Side-chain swaps in a minibinder against an AMMECR1 domain-containing protein

The target is an AMMECR1 domain-containing protein from Fungi incertae sedis.

Target sequence: MNLEDGLREYALTSALHDTRFSPISLKEVPSLTCTVSLLTDFEAAVSHLDWEIGKHGVWIEFRGKRGERRTATFLPQIASEQGWTKLETIDQLLRKGGYHDEPTQEMYGAIKLTRYQSKKAELTYSEYVAME

Starting binder sequence: MKLPLSSFPRNLILITITADGSSDPEDADLFDDPDADRVRTRVADLLRPLFAELEELLDEDEEYAVVAYVVRRR

Structure prediction before any mutation:
């Protein structure tokens, strides 16, 4: 089994047999949209602002008030869809990771940011049928 | 979208399957859905061209983590 076939089989098993949510019914199939995203080009950033809105997803690691490790991420489209600046995005990531106080410059300087990109392909069931 | 990851893996493939409308909660007997094989076939049909489009970006010498979600639009 080649890599692509193995990935498809794993995805089918993970998505269709996961008991945490109801299974897709046959009546839902005509309305399905399937999106496959590959996260790529992971780079350590030199600062909490060393990334580009609309291009990069951002993953941060920081320390909470008790020194505990915390992380959060937003996919590339999130900041642009929300209309956030870079700093607003970082503030939202900190809140998502559990830090709710006003960040200090020391906090910002201690953030470890990893930026990444994504490549995606998307297809609706109706588009697939029209291709046949 | 929230990723349920405790650490950030490299080589991640995210698959989102989005359906319109609500599902019937009483179809929650997941063990014996007689339509499950047909649904699986239809989803597999969708995934094939998508993976073909991304094929040049996949490295057969790498290991990938796959995370798949079903999302229902309301």

All structures and changes in binding described here are computed predictions, not experimental observations.

Round 1. The first swaps, made with the starting binder as the reference, are Arg10 to Tyr, Arg42 to Pro and Arg73 to Phe: predicted binding holds about level. In the binder's helix, proline gives up Arg42's hydrogen bond to target Tyr125 but still rests against that ring and target Val29, so the bond appears dispensable. Binder positions 10 and 73 at most graze the target, before or after. The reference is unchanged.

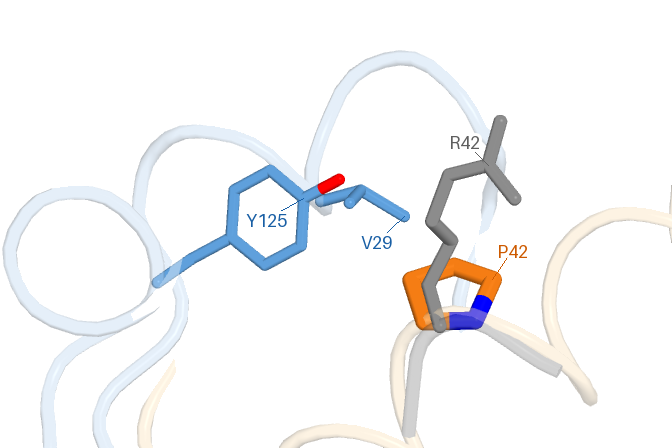
Arg42 to Pro beside target Val29 and Tyr125, with the old side chain gray, the new one orange and the target's residues blue. Only one of the repeated predictions is pictured each time, with dashes for its possible hydrogen bonds; the description keeps to bonds found in a majority of the models.

Round 2. The variant with Arg42 to Met, Val43 to Ala and Glu53 to Asp is predicted to have far lower affinity and is set aside. It cannot be placed reliably on the target, so its contacts are unknown. In the reference, binder Val43 meets target Leu12, and binder Glu53 meets target Ala121. Shortening both may undermine the helix's packing, although a cost from Met42 cannot be excluded.

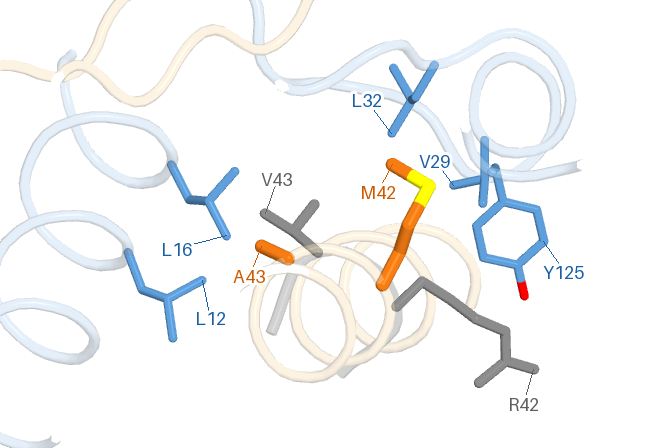
Arg42 to Met and Val43 to Ala, laid onto the reference's pose, near target Leu12, Val29 and Tyr125.

Round 3. Modeling suggests that Phe8 to Ile, Ile17 to Ser and Phe51 to Leu greatly loosen binding, leaving no dependable bound arrangement. All three shrink hydrophobic side chains that touch the target in the reference: Phe8 at target Phe42, Trp59 and Tyr116, Ile17 at target Leu32 and Cys34, and Phe51 at target Glu4, Leu7, Arg8 and Val36. Lost nonpolar packing is a plausible cause, and the reference stands.

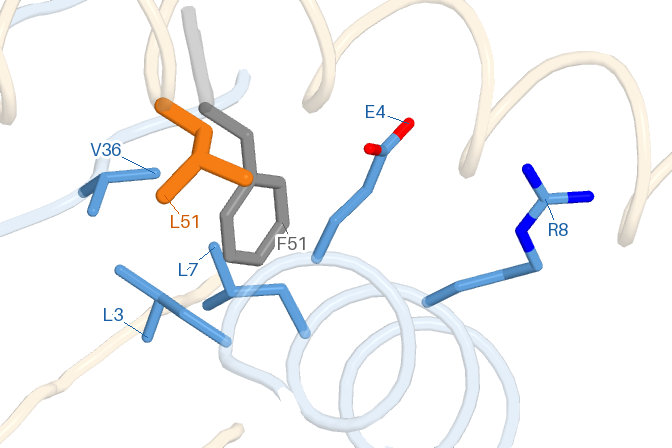
Phe51 to Leu among target Glu4, Leu7, Arg8 and Val36.

Round 4. Asp24 to Leu and Leu47 to His are expected to leave the binder holding far less tightly. Binder Leu47 lies against target Arg8, Leu12 and Cys34; histidine leaves the last two, touching target Leu7 and hydrogen bonding to the Arg8 backbone. The salt bridge from binder Arg40 to target Glu9 also disappears, while binder Leu24 gains contact with target Glu28. A polar ring may suit the greasy site around position 47 poorly. Neither swap is kept.

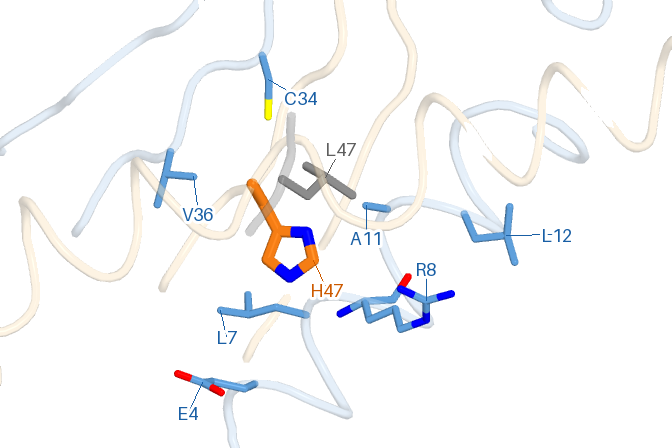
Leu47 to His near target Leu7, Arg8, Leu12 and Cys34.

Round 5. Here the swaps are Asp35 to Ile, Leu57 to Ile and Arg72 to Phe: predicted binding worsens sharply, and no trustworthy complex emerges. In the reference, binder Arg72 forms a salt bridge with target Glu28 and hydrogen bonds to the backbone of target Ser22 and Pro23. Phenylalanine can do neither, which may explain the loss. However, binder Asp35 also touches target Leu26, and binder Leu57 touches target Leu38 and Lys119. The swaps are dropped.

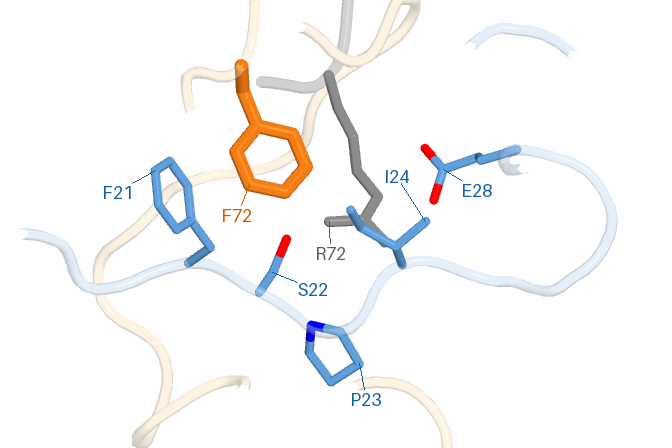
Arg72 to Phe beside target Ser22, Pro23 and Glu28.

Round 6. The combination of Val39 to Thr, Val43 to Lys and Asp45 to Tyr is computed to be strongly affinity-reducing, and its placement on the target is uncertain. In the reference, binder Val39 nestles against target Ile24, Ser25, Leu26 and Val29, binder Val43 against target Leu12, and binder Asp45 against target Tyr128. Replacing the valines with a hydroxyl and a charge probably spoils a largely nonpolar face of the helix. The reference is retained.

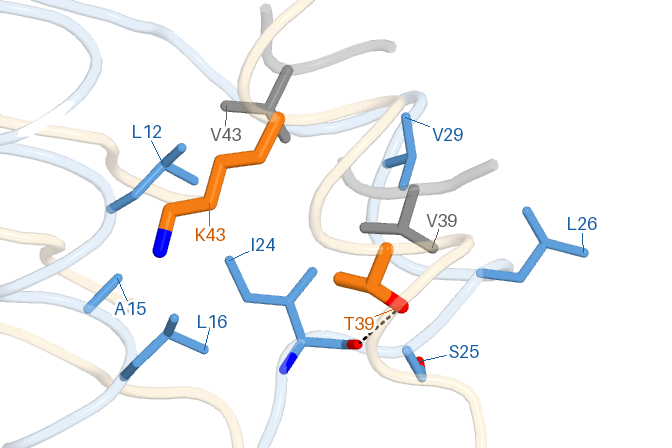
Val43 to Lys and Val39 to Thr near target Leu12, Ile24, Leu26 and Val29.

Round 7. The modeled complex suggests that Leu46 to Met and Val66 to Ile tighten binding. Methionine keeps leucine's contacts with target Cys34, Tyr125 and Tyr128 and exchanges target Leu123 for Thr124. Isoleucine keeps target Ala11 and trades target Tyr10 for Leu7 and Arg8. Elsewhere, binder Met1 gains a backbone hydrogen bond to target Lys96. A little more nonpolar reach may improve the fit, though neither swap is tested alone. This variant becomes the reference.

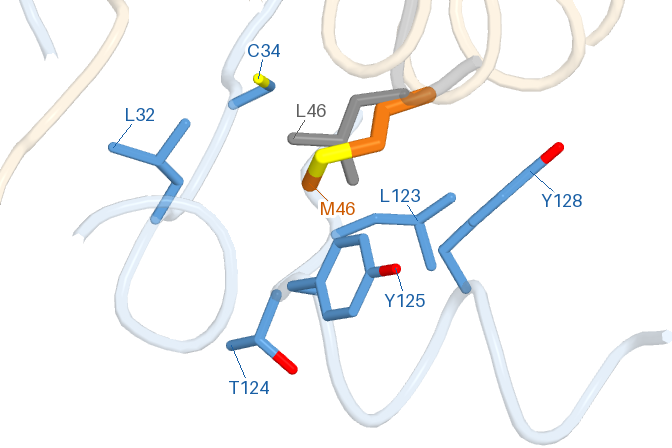
Leu46 to Met among target Cys34, Leu123, Thr124, Tyr125 and Tyr128.

Round 8. Thr16 to Met and Ile17 to Gly are predicted to leave the binder attached far more weakly, without a reliable bound structure. Both lie in the binder's first strand, where Thr16 pairs backbone to backbone with target Thr35 and Ile17 contacts target Leu16, Leu32 and Cys34. Glycine removes that side chain, and losing two beta-branched residues may also destabilize the strand. The round 7 design remains the reference.

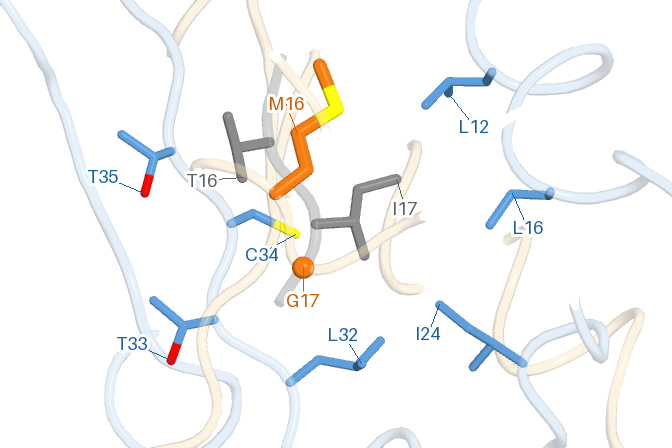
Ile17 to Gly and Thr16 to Met, laid onto the reference's pose, near target Leu16, Leu32, Cys34 and Thr35.

Round 9. With Arg10 to Glu and Ala68 to Ser, predicted binding stays about the same. Binder position 10 eases away from target Phe42, while position 68 leaves target Ala11 and only brushes target Asp18, Arg20 and Phe21. Tolerance of a charge reversal suggests that the positive charge of binder Arg10 matters little, in agreement with round 1. The swaps are not carried forward.

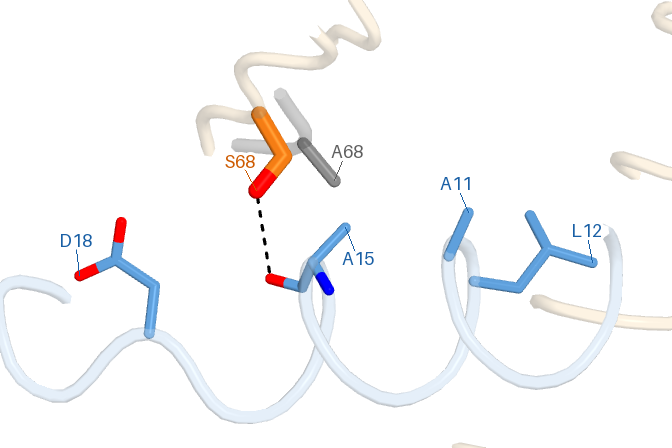
Ala68 to Ser beside target Ala11, Leu12, Ala15 and Asp18.

Round 10. In complex with the target, the variant with Leu54 to Ile and Tyr69 to Gln is predicted to have enhanced affinity. Isoleucine retains target Val36, Lys120 and Ala121 as neighbors and exchanges target Lys119 for Leu38. Binder position 69 merely skims target Ala15 in either form. Isoleucine's branching may fit the hydrophobic face of the target strand better, but an indirect effect of glutamine is possible. Both swaps enter the reference.

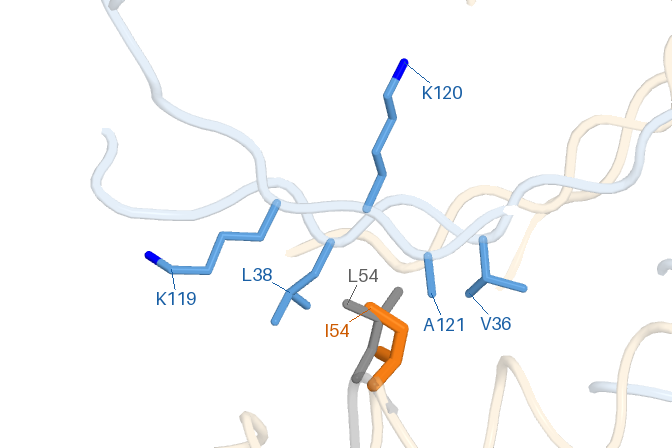
Leu54 to Ile among target Val36, Leu38, Lys119, Lys120 and Ala121.

Round 11. The modeled complex suggests that Thr16 to Trp and Thr18 to Lys loosen binding. Their backbone hydrogen bonds to target Thr35 and Thr33 survive. Tryptophan adds packing against target Thr35 and Leu75, and lysine adds a salt bridge to target Glu122, so the local contacts do not explain the decline. Threonine's preference for strands may matter, as may binder Ile54's loss of contact with target Leu38 and Lys120. The reference keeps its threonines.

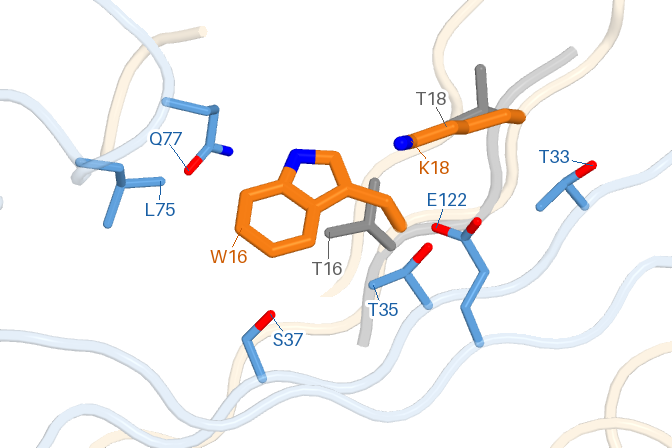
Thr16 to Trp and Thr18 to Lys near target Thr33, Thr35, Leu75 and Glu122.

Round 12. Leu12 to Ser, Ala19 to Val and Leu30 to Asp are expected to leave the binder gripping more tightly. Where alanine hardly reaches target Glu28 and Leu32, valine sits against both and against target Ile24, and neighboring binder Asp20 gains a main-chain pairing with target Ser31. Binder Ser12 preserves the backbone bond and packing with target Leu39, while binder position 30 has no lasting contact either way. Valine filling spare room is the likeliest explanation, though it is not isolated. All three join the reference.

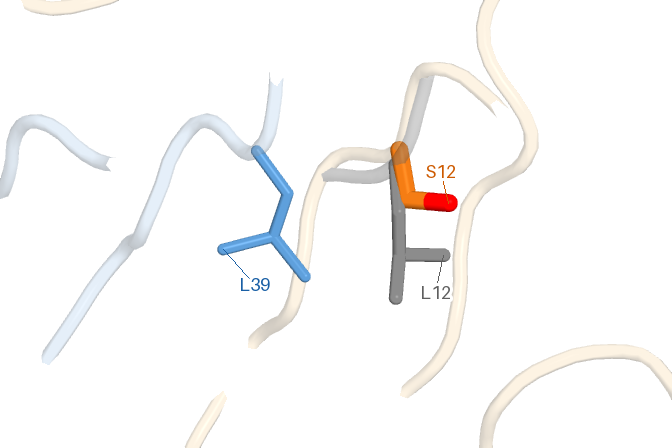
The binder's Leu12 to Ser swap beside target Leu39.

Round 13. This round brings Thr16 to Tyr, Thr18 to His and Pro49 to Met: predicted binding worsens greatly. The strand's backbone pairing persists, histidine leans on target Thr33, and methionine adds target Leu123 and Tyr128 to proline's contact with target Met131. Binder Ile17, however, loses target Leu12 and Leu32. Bulky neighbors may disturb it, or replacing proline may shift the helix; the contacts do not settle which. The reference stands.

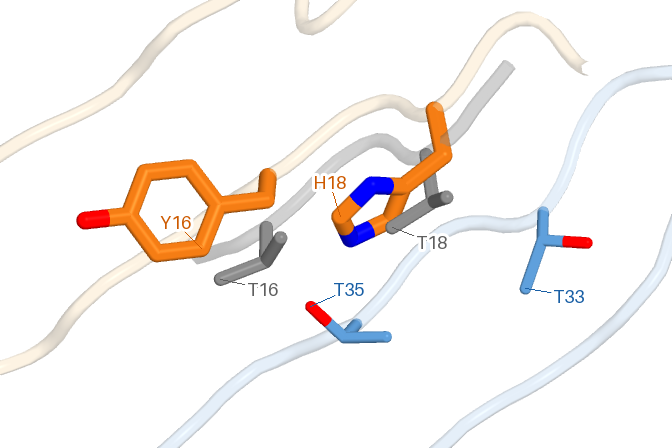
Thr18 to His and Thr16 to Tyr beside target Thr33 and Thr35.

Round 14. The pairing of Lys2 to Ala with Leu50 to Asn is computed to be roughly affinity-neutral. Asparagine keeps leucine's contacts with target Val36, Ala121, Glu122 and Leu123, and replaces packing against target Cys34 with a hydrogen bond to its backbone. That bond may offset the cost of putting an amide in the interface. Binder position 2 only grazes target Lys96 in both forms. Neither swap is adopted.

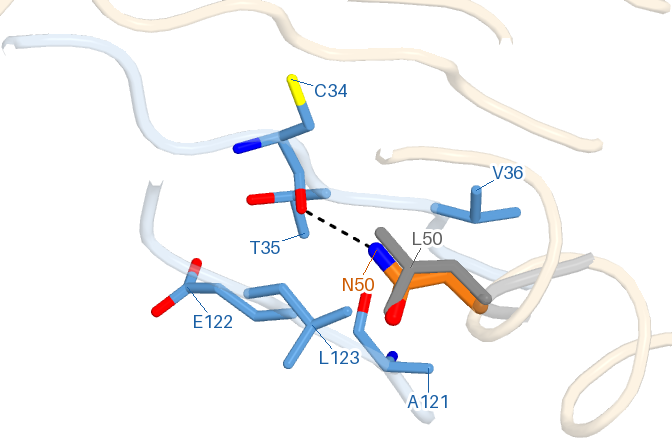
Leu50 to Asn among target Cys34, Val36, Ala121, Glu122 and Leu123.

Round 15. The modeled complex suggests that Met1 to Gln, Ser6 to Asp and Ala44 to Glu do not appreciably change binding. Glutamine loses methionine's contact with target Leu75 but keeps the backbone hydrogen bond to target Lys96. Binder Asp6 finds no steady partner, and binder Glu44 just reaches target Arg8 and Leu12. These side chains seem peripheral, and the reference is unchanged.

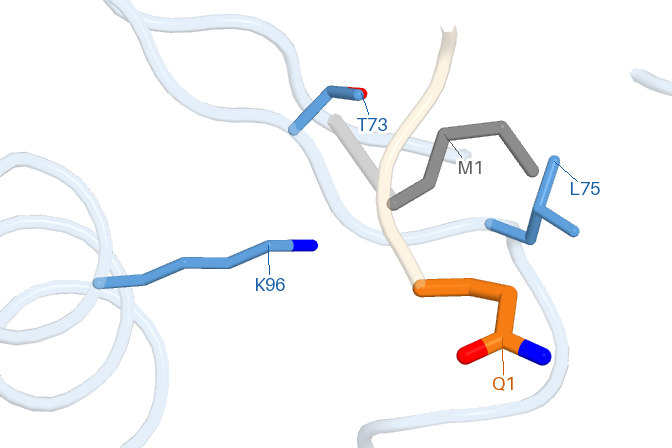
Met1 to Gln near target Thr73, Leu75 and Lys96.

Round 16. Pro49 to Arg and Phe51 to Tyr are predicted to leave the binder holding less tightly. Arginine keeps target Met131 and adds target Tyr128. The ring at binder position 51 moves from target Arg8 and Val36 to target Leu3, Glu4 and Leu7, perhaps to accommodate its hydroxyl. Binder Ile17 loses target Leu12 and Leu32, as in round 13, so replacing Pro49 could be a shared cause. The swaps are discarded.

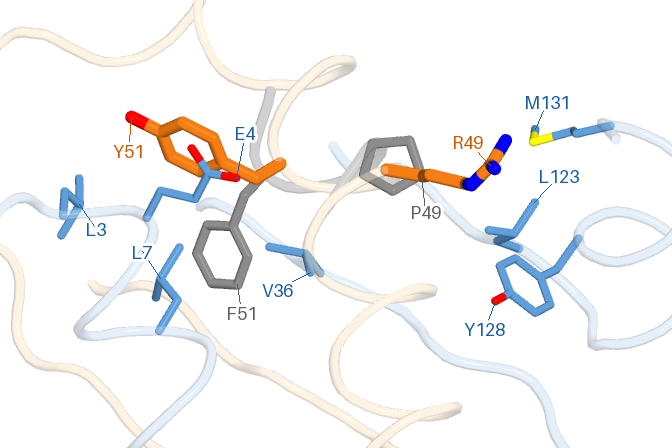
Phe51 to Tyr and Pro49 to Arg near target Leu3, Glu4, Leu7, Val36, Tyr128 and Met131.

The best design overall is the round 12 reference, which is predicted to bind far better than the starting binder. It carries Leu12 to Ser, Ala19 to Val, Leu30 to Asp, Leu46 to Met, Leu54 to Ile, Val66 to Ile and Tyr69 to Gln.

Final binder sequence: MKLPLSSFPRNSILITITVDGSSDPEDADDFDDPDADRVRTRVADMLRPLFAEIEELLDEDEEYAIVAQVVRRR

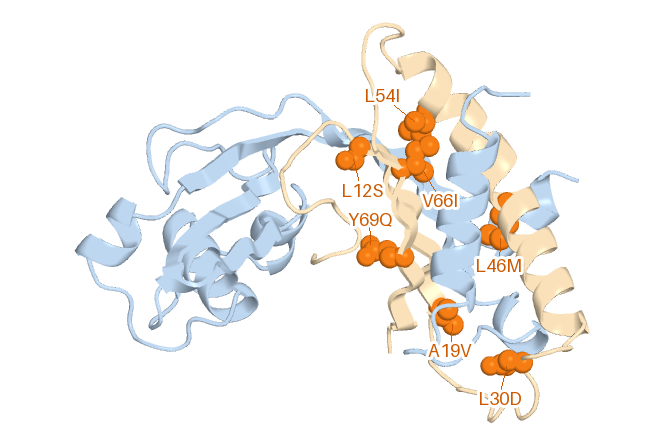
The whole final complex, with the target pale blue, the binder pale orange and the side chains that differ from the start as orange spheres.

Against this target, the predictions favor a binder strand whose positions 12, 14, 16, 18 and 20 pair with the target backbone from Leu39 back to Ser31. They favor threonine at binder positions 16 and 18, and branched hydrophobic side chains at 17 and 19, facing target Leu32. Along the binder's helix, the preferred face is nonpolar: valine at 39 and 43, methionine at 46, leucine at 47, phenylalanine at 51 and isoleucine at 54. Position 50 accepts leucine or a hydrogen-bonded asparagine. On the binder's second strand, Ile66 and Arg72 appear worth keeping, the latter for its polar bonds to target Ser22, Pro23 and Glu28.

Because the swaps come in groups, the cautions for single binder positions are inferences. The predictions disfavor small residues at 17, polar ones at 39, 43 and 47, long or bulky ones at 16 and 18, and the tested replacements of Pro49, Phe51 and Arg72. Modest adjustments to nonpolar side chains already facing the target generally fare better than large residues that simply add contacts.